An antibody Fv against a salmonid Ras-associating domain-containing protein

The surface we are looking at is a short, glycine-rich turn running into a strand, with a patch of hydrophobic and charged side chains alongside. It belongs to a Ras-associating domain-containing protein from the salmon family, and the binder covering it is an antibody Fv. Every structure and binding outcome here is computed, and none is measured.

The target sequence: MLAGRSSKRQLFLLPGGIERHLKIKTCSVSLDAIEELCNEIGLHRLESMDEYAIFLVTHRGQNVRPLNKREYILDIATEAEPVDSNYSLWFRRVIWTQPLKFDNELCVTMHYNQV

The starting design: VH: EVQLQESGPSLVKPSQTLSLTCSVTGDSVTSESWSWIRKFPGNKLEYMGYINSKGGTYYHPSLKSRISITRDTSKNQYYLQLNSVTTEDTATYYCASNGKYVWGAGTTVTVSS VL: DIVLTQSPATLSVTPGDSVSLSCRASQSIYIELHWYQQKSHESPRLLIKYTRALASGIPSRFSGSGSGTDFTLSINSVETEDFGMYFCQQISSEPYTFGGGTKLEIK

Here is the predicted structure of the unmutated complex.
């Protein structure tokens, strides 16, 4: 049996108001999506891929959480949908405006909406 | 192959509403995001806003009080309305797909009494 | 708003010359910049997305480079069909903005 026994066309929101659907398998992690989307935008070097992350966005943009690179995308989508049927996965540059602290996730969330 | 075509009046009087239609062929208006961009005399381009696949909208902040972007999925069209126009709204108006980067041919609108 | 400044405003060349067009951003946009070409009486055509990725159907004589605030569109051996306007666009931060354009014209 090959991996990916269950798959879904998952929507990702790219910079510039661009929508992309990727085929995501049960074994697909956040890094797999980052690699595929980076390849589409012409980023093939590993250090360049660290500039981007997948974000789970809920509550009409009020809640923004970066995914760890090893999180399973379909698990995240399955957990998010009953909480917010309008959840979205965003492919965005990670921007740090201050030195990292214990609450670096909070700093990322606060500055994401301004970029 | 997706194609976009703008239509609407070429002349609008100040204080009136400018209404334009974008007809989309080769793709569904619900498949992605669709934008309006305008080009002023002197070649200055302005990104006006878009309507996404779910019907949500984004508008340029300077236009937010008077712009509306809507769609009709049964006609496979989306629309621009710009209220209270002035001569400064004279431009060539383009519709465009965000994901395919395809633009319509543009329609020139003059705002004049 | 992020301001994109294109230079020069006009560039006069002979077919066969190689040229570089500049786009400078008022703040860092990393690589989130597109290049468009618009010929007289035509709609804009995407040349390059995300600074370096050549759009489908675009000749390899076009290339892009840069990162951060300084970006360059290069045309190796200009052909007669390349004359027209060139615009950069940033898609890093709303509102998305365009440069003022560079006119490429025959000398």
């Amino acid at each position: 049996m090959l991996a990916g026994r269950s798959s879904k066309r998952q929507l990702f929101l790219l910079p510039g108001g661009i929508e992309r659907h990727l085929k995501i398998k049960t074994c697909s992690v956040s890094l797999d999506a980052i690699e595929e989307l980076c390849n589409e935008i012409g980023l093939h070097r590993l250090e360049s891929m660290d500039e981007y992350a997948i974000f789970l966005v809920t509550h009409r943009g009020q809640n923004v959480r970066p995914l760890n690179k090893r999180e399973y995308i379909l698990d995240i989508a399955t957990e998010a949908e009953p909480v917010d049927s309008n959840y979205s996965l965003w492919f965005r540059r990670v921007i740090w405006t201050q030195p990292l602290k214990f609450d670096n996730e909070l700093c990322v969330t606060m500055h994401y909406n301004q970029v | 192959e997706v194609q976009l075509q703008e239509s609407g009046p070429s002349l609008v009087k100040p204080s009136q509403t400018l209404s334009l239609t974008c007809s989309v062929t080769g793709d569904s208006v619900t498949s992605e995001s669709w934008s309006w961009i305008r080009k002023f005399p002197g070649n200055k381009l302005e990104y006006m806003g878009y309507i996404n696949s779910k019907g949500g909208t984004y508008y340029h902040p300077s236009l937010k009080s008077r712009i509306s972007i809507t769609r009709d999925t049964s006609k496979n069209q989306y629309y621009l309305q710009l209220n209270s126009v002035t001569t400064e709204d004279t431009a060539t108006y383009y519709c465009a797909s965000n994901g395919k980067y395809v633009w319509g041919a543009g329609t020139t609108v003059t705002v004049s009494s | 708003d992020i301001v994109l400044t294109q230079s020069p405003a006009t560039l006069s060349v002979t077919p066969g010359d190689s040229v570089s067009l500049s786009c400078r951003a008022s703040q860092s946009i990393y690589i989130e910049l597109h290049w468009y070409q618009q010929k007289s009486h035509e709609s804009p055509r995407l040349l390059i997305k995300y600074t370096r990725a050549l759009a489908s159907g675009i000749p390899s004589r076009f290339s892009g480079s840069g990162s951060g605030t300084d970006f360059t569109l290069s045309i190796n051996s200009v052909e007669t069909e390349d004359f027209g306007m060139y615009f950069c666009q940033q898609i890093s931060s709303e509102p998305y903005t365009f440069g003022g354009g560079t006119k490429l014209e025959i000398k």

Numbering runs sequentially along each chain, with no antibody scheme. Binder residues carry VH or VL, and residues without a prefix are the target's. At the start, VH lies along the strand from G17 to R20, while VL covers the turn at P15 and G16 and reaches across to I41, L43 and Y52. Each variant is built on the best design so far and compared with it. We call that design the reference.

We begin in CDR-H3, where VH G99D may leave predicted binding about as potent as in the reference. The glycine backbone hydrogen bonds to R20. Aspartate instead forms a salt bridge with R20 and bonds to the backbone of E19. Sitting against that acidic neighbour may offset the benefit, and we keep glycine.

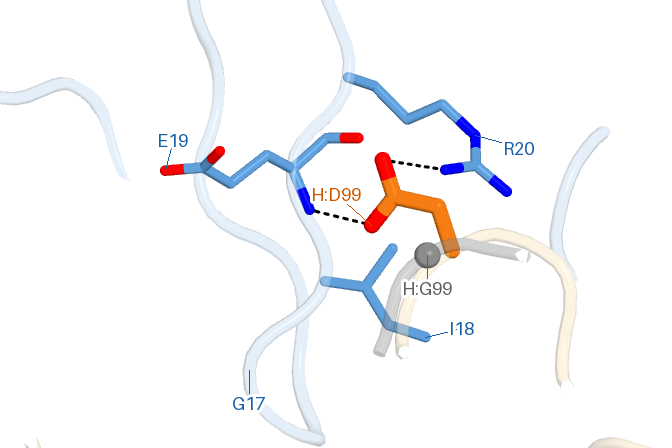
VH G99D beside target E19 and R20, with the old side chain in gray, the new one in orange and target residues in blue. These views use one predicted model apiece and draw its polar contacts as dashes; a bond that most other predictions lack is treated as absent in the text.

Relative to the reference, VL S93N does not appreciably alter the predicted association. This CDR-L3 serine only grazes Q114, and asparagine finds no lasting partner, so little seems at stake. Serine stays.

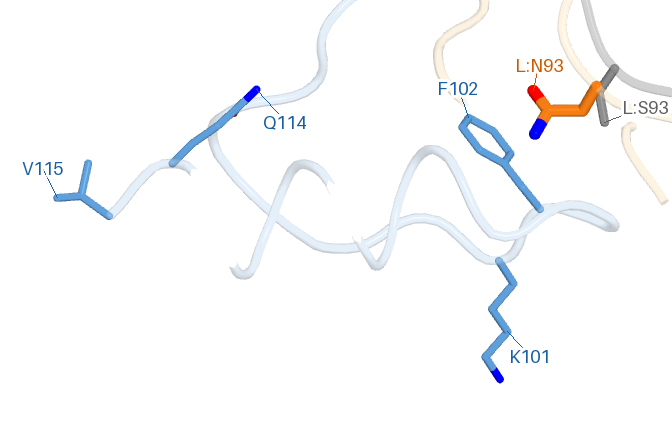
VL S93N with target F102, Q114 and V115.

Carrying VH S33R, the binder forms a modelled interaction far weaker than that of the reference. The CDR-H1 serine hydrogen bonds to E19 and the G17 backbone. Arginine keeps the G17 bond but merely lies against E19, while VH Y50 and VH N98 lose their contacts with G17. The site appears too cramped for a long side chain, even one of complementary charge.

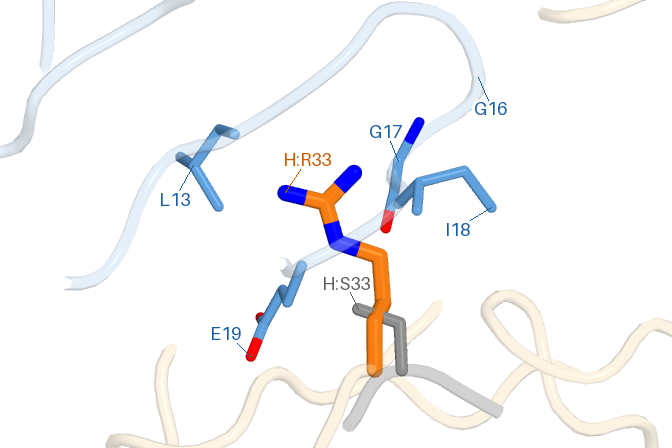
VH S33R with target G16, G17 and E19.

Following VH N52R, predicted binding is enhanced, and this variant becomes the reference. In CDR-H2, asparagine just brushes E19, whereas arginine also reaches L13 and W90. Extra reach and a positive charge near E19 may help, although such light contacts are a thin explanation.

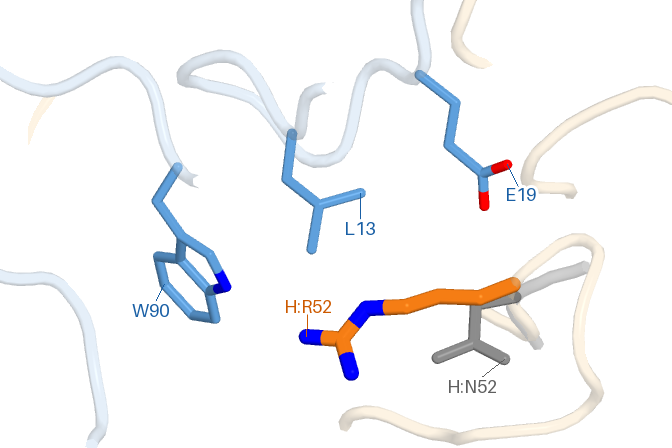
VH N52R with target L13, E19 and W90.

The computed affinity of the VL E32L + I91H + E94S variant probably sinks far below the reference. Leucine gives up the glutamate's hydrogen bond to Y52 and most of its contact with P15. Histidine still bonds to G16 but lacks the isoleucine's packing against P15, and serine loses the contact with N113. The pose shifts, and VL Y96 loses its bond to G17. Loosening the grip around P15 is a plausible cause, but we cannot blame any one substitution.

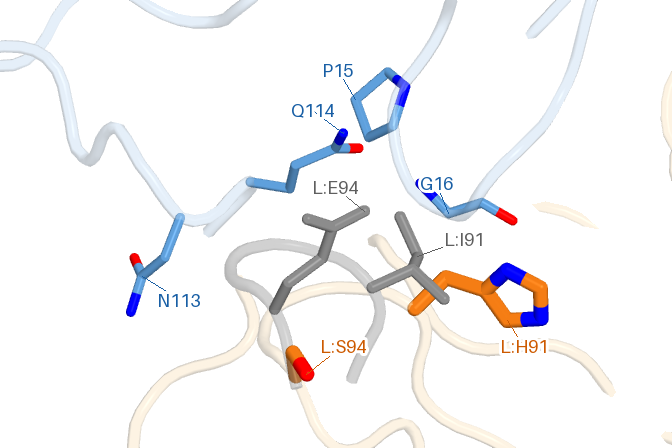
VL I91H + E94S with target P15, G16, N113 and Q114.

Provided VL Y50F is present, the binder's hold is expected to tighten. The CDR-L2 tyrosine rests against I41, and phenylalanine rests against both I41 and I18. A ring without a hydroxyl presumably suits these two greasy side chains better. We carry it into the reference.

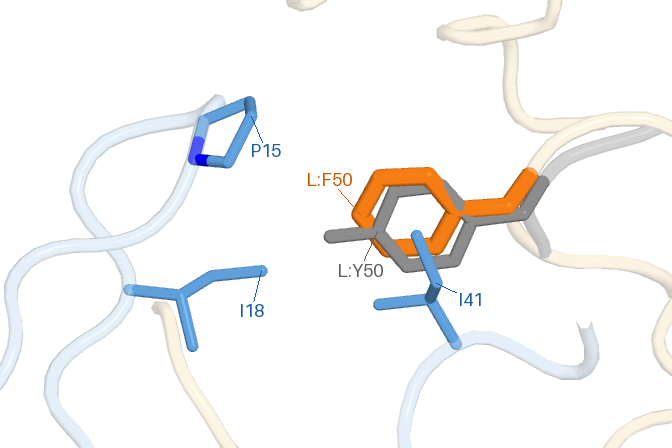
VL Y50F with target P15, I18 and I41.

VH K54R may render the binder about equally potent, by prediction. In CDR-H2, a glancing contact with L11 gives way to a hydrogen bond with the Y87 backbone. A bond at the rim competes with water and may be worth little, so lysine stays.

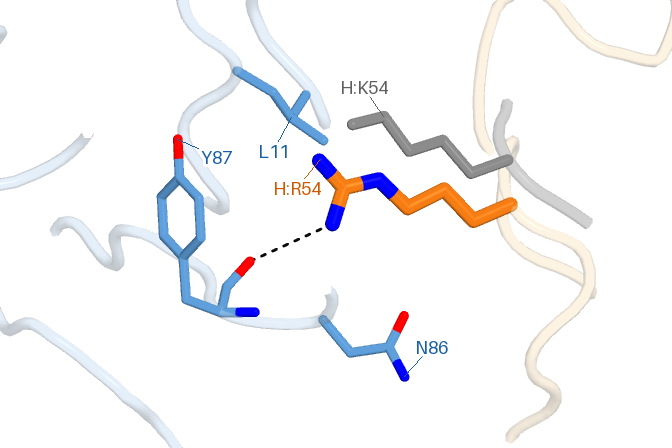
VH K54R with target L11, N86 and Y87.

Compared with the reference, VH Y58I leaves the modelled association essentially unchanged. Neither side chain makes steady contact from this CDR-H2 position, and the reference stands.

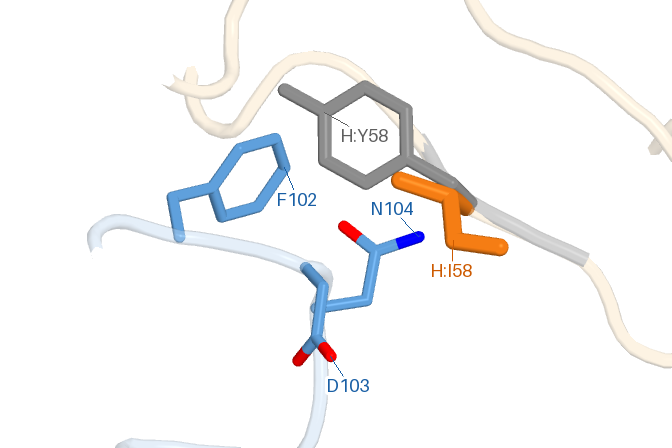
VH Y58I with target F102, D103 and N104, the old binder laid onto the new pose.

With VL I31N, the predicted interaction is weaker than that of the reference. The CDR-L1 isoleucine leans on L43. Asparagine does too, and adds a hydrogen bond to Y52, but the pose shifts. VL Y30 comes away from E51 and Y52, and VL I91 loses its backbone bond to G16. The new bond seems a poor trade for a hydrophobic fit that seats the loop.

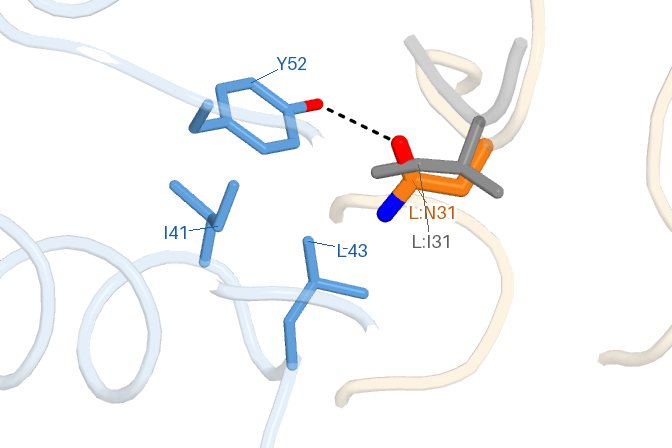
VL I31N with target I41, L43 and Y52.

After VH Y58I + VL I91V + VL Y96F, computed binding is about the same. VH I58 again has no steady partner. In CDR-L3, valine preserves the packing against P15 and G16 and the backbone bond to G16. Phenylalanine cannot make the tyrosine's hydrogen bond to G17, but lies over both glycines, suggesting that the ring matters more than its hydroxyl. The reference is unchanged.

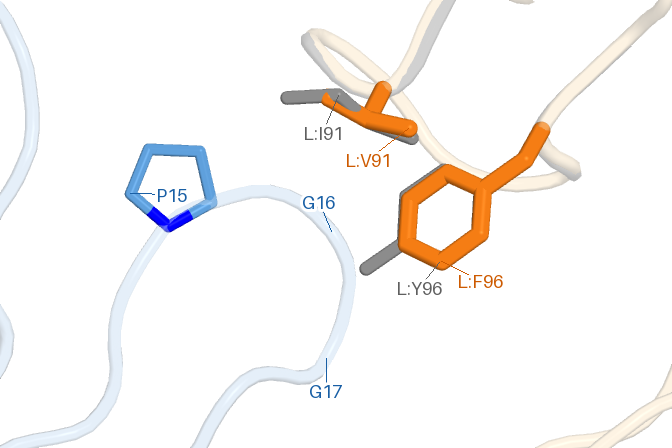
VL I91V + Y96F with target P15, G16 and G17.

The VL I31Y variant's predicted affinity probably falls below the reference. Where isoleucine sits firmly against L43, tyrosine only skims L43 and E51, and the pose moves. With both a polar amide and a large ring faring worse, this site seems to prefer a compact aliphatic side chain.

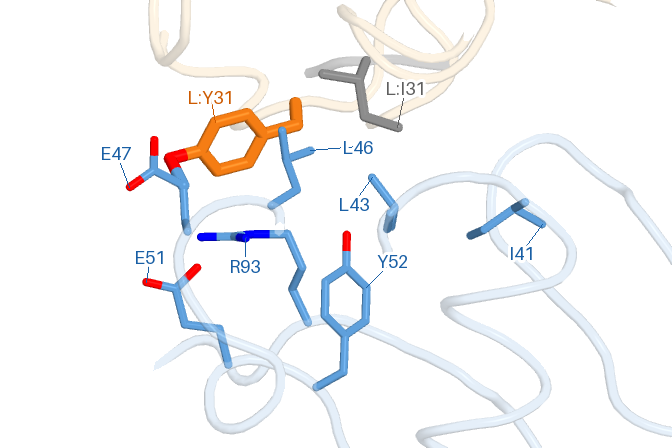
VL I31Y with target L43, E51 and Y52.

With VH S33Q in place, the hold is expected to loosen. Glutamine keeps the serine's hydrogen bond to E19 but loses the one to G17, and VH Y50 again parts from G17. The penalty is smaller than with arginine, and both results point to limited room.

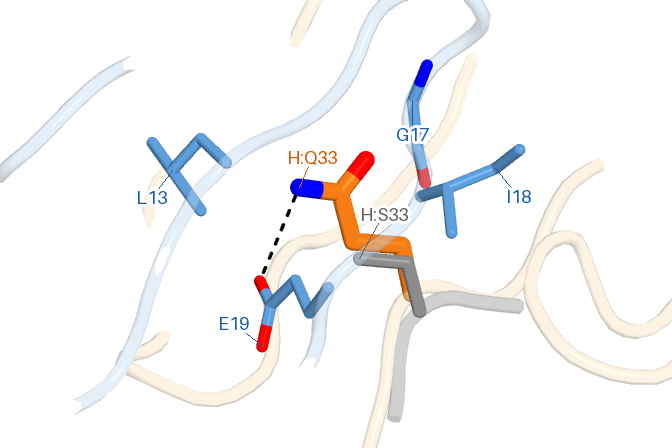
VH S33Q with target G17, I18 and E19.

VL S92G may leave the binder's predicted potency level with the reference. A faint CDR-L3 contact with H111 disappears, as does the backbone bond between VL I91 and G16, so that bond seems dispensable here. With nothing gained, we keep serine.

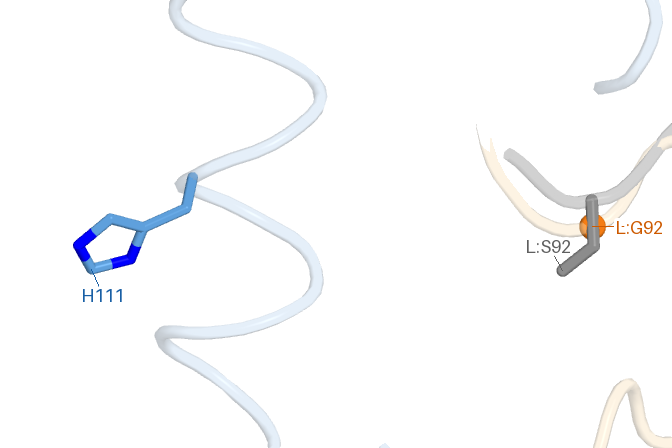
VL S92G with target H111.

Relative to the reference, VH Y58I + VL A53V + VL Y96F strengthens the predicted association, and we adopt all three. VH I58 now brushes Q114, and VL F96 again trades the G17 bond for packing over the glycines. In CDR-L2, alanine scarcely reaches I41 and G42, while valine settles against I41. The other two substitutions have appeared in neutral variants, so valine is the likeliest contributor, but it is never tested alone.

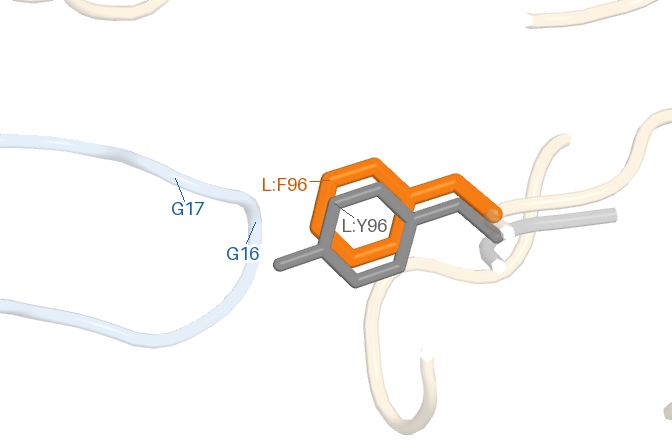
VL Y96F with target G16 and G17.

Carrying VL R52I, the binder makes a weaker modelled interaction than the reference does. This CDR-L2 arginine hydrogen bonds to the backbone of G42, just past the end of a helix. Isoleucine cannot replace that bond, and VL V53 also loses I41. The arginine may be tethering the loop to the hydrophobic patch.

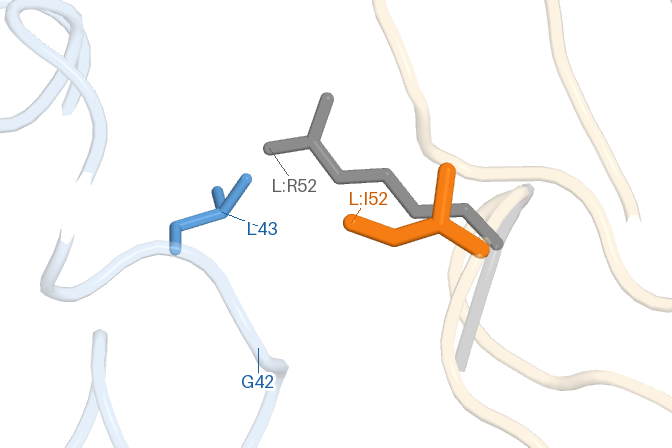
VL R52I with target G42 and L43.

Following VH Y101I + VL I31L + VL K49S, predicted binding is reduced. In CDR-H3, isoleucine loses the tyrosine's packing against I18, while the VL leucine keeps contact with L43. Removing the framework lysine ends an unfavourable approach to R20 but also a salt bridge with E40, and VL V53 slips off I41. New contacts elsewhere with L11, S48 and R93 apparently do not compensate, though we cannot divide the cost among the substitutions.

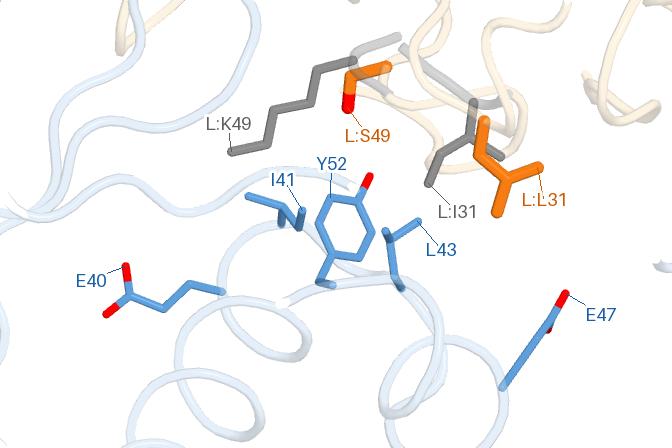
VL I31L + K49S with target E40, I41 and L43.

The computed affinity of the VH K54M + VL E32Y + VL F50Y variant probably drops below the reference. Methionine exchanges a light touch on L11 for packing against N86. VL Y32 keeps P15 and the Y52 bond but loses the glutamate's contact with R93. VL Y50 bonds to the P15 backbone but gives up I18. Elsewhere, VH S33 and VH N98 loosen around G17, and VL Y30 leaves E51. Undoing the helpful phenylalanine probably contributes, though it need not be the whole cause.

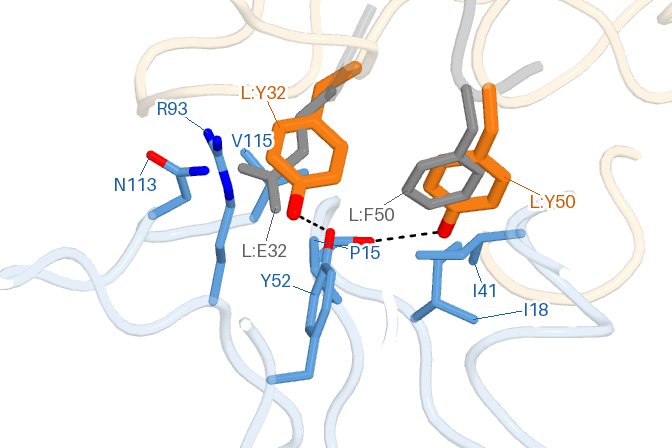
VL E32Y + F50Y with target P15, I18, I41, Y52 and R93.

The best design overall therefore carries VH N52R + Y58I and VL Y50F + A53V + Y96F. It is predicted to bind far better than the starting design, with a confidently modelled interface in which VH R52 rests against W90.

The final sequence: VH: EVQLQESGPSLVKPSQTLSLTCSVTGDSVTSESWSWIRKFPGNKLEYMGYIRSKGGTIYHPSLKSRISITRDTSKNQYYLQLNSVTTEDTATYYCASNGKYVWGAGTTVTVSS VL: DIVLTQSPATLSVTPGDSVSLSCRASQSIYIELHWYQQKSHESPRLLIKFTRVLASGIPSRFSGSGSGTDFTLSINSVETEDFGMYFCQQISSEPFTFGGGTKLEIK

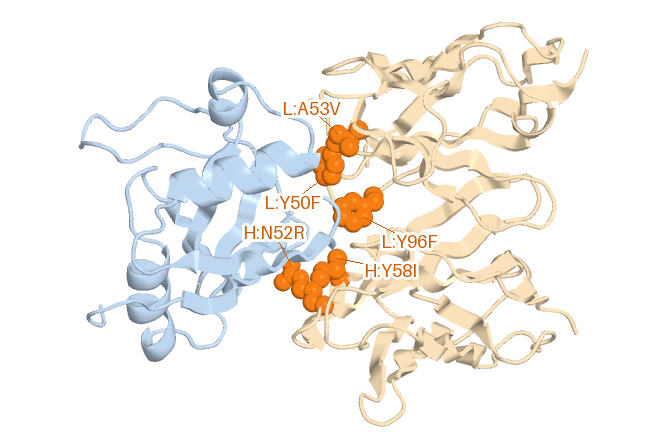
The whole final complex, with the target in pale blue, the binder in pale orange and side chains that differ from the start as orange spheres.

So what does this target want? Along G17 to E19, the predictions favor a small hydrogen-bonding serine at VH 33, supported by VH Y50, VH S53 and VH N98, with a long arginine at VH 52. Over the P15 and G16 turn, they favor a branched aliphatic residue at VL 91 and an aromatic ring at VL 96. Around I18, I41 and L43, they favor hydrophobic packing from VL F50, VL I31 and probably VL V53, with VL R52 bonding to the G42 backbone. VL E32, VL K49 and VH Y101 look worth keeping, although they are only changed in combinations.

The predictions discourage long side chains at VH 33, polar or bulky ones at VL 31, and loss of the VL 52 arginine. Single substitutions at VH 54, VH 58, VL 92 and VL 93 offer little, and an added hydrogen bond or salt bridge is no guarantee of better predicted binding.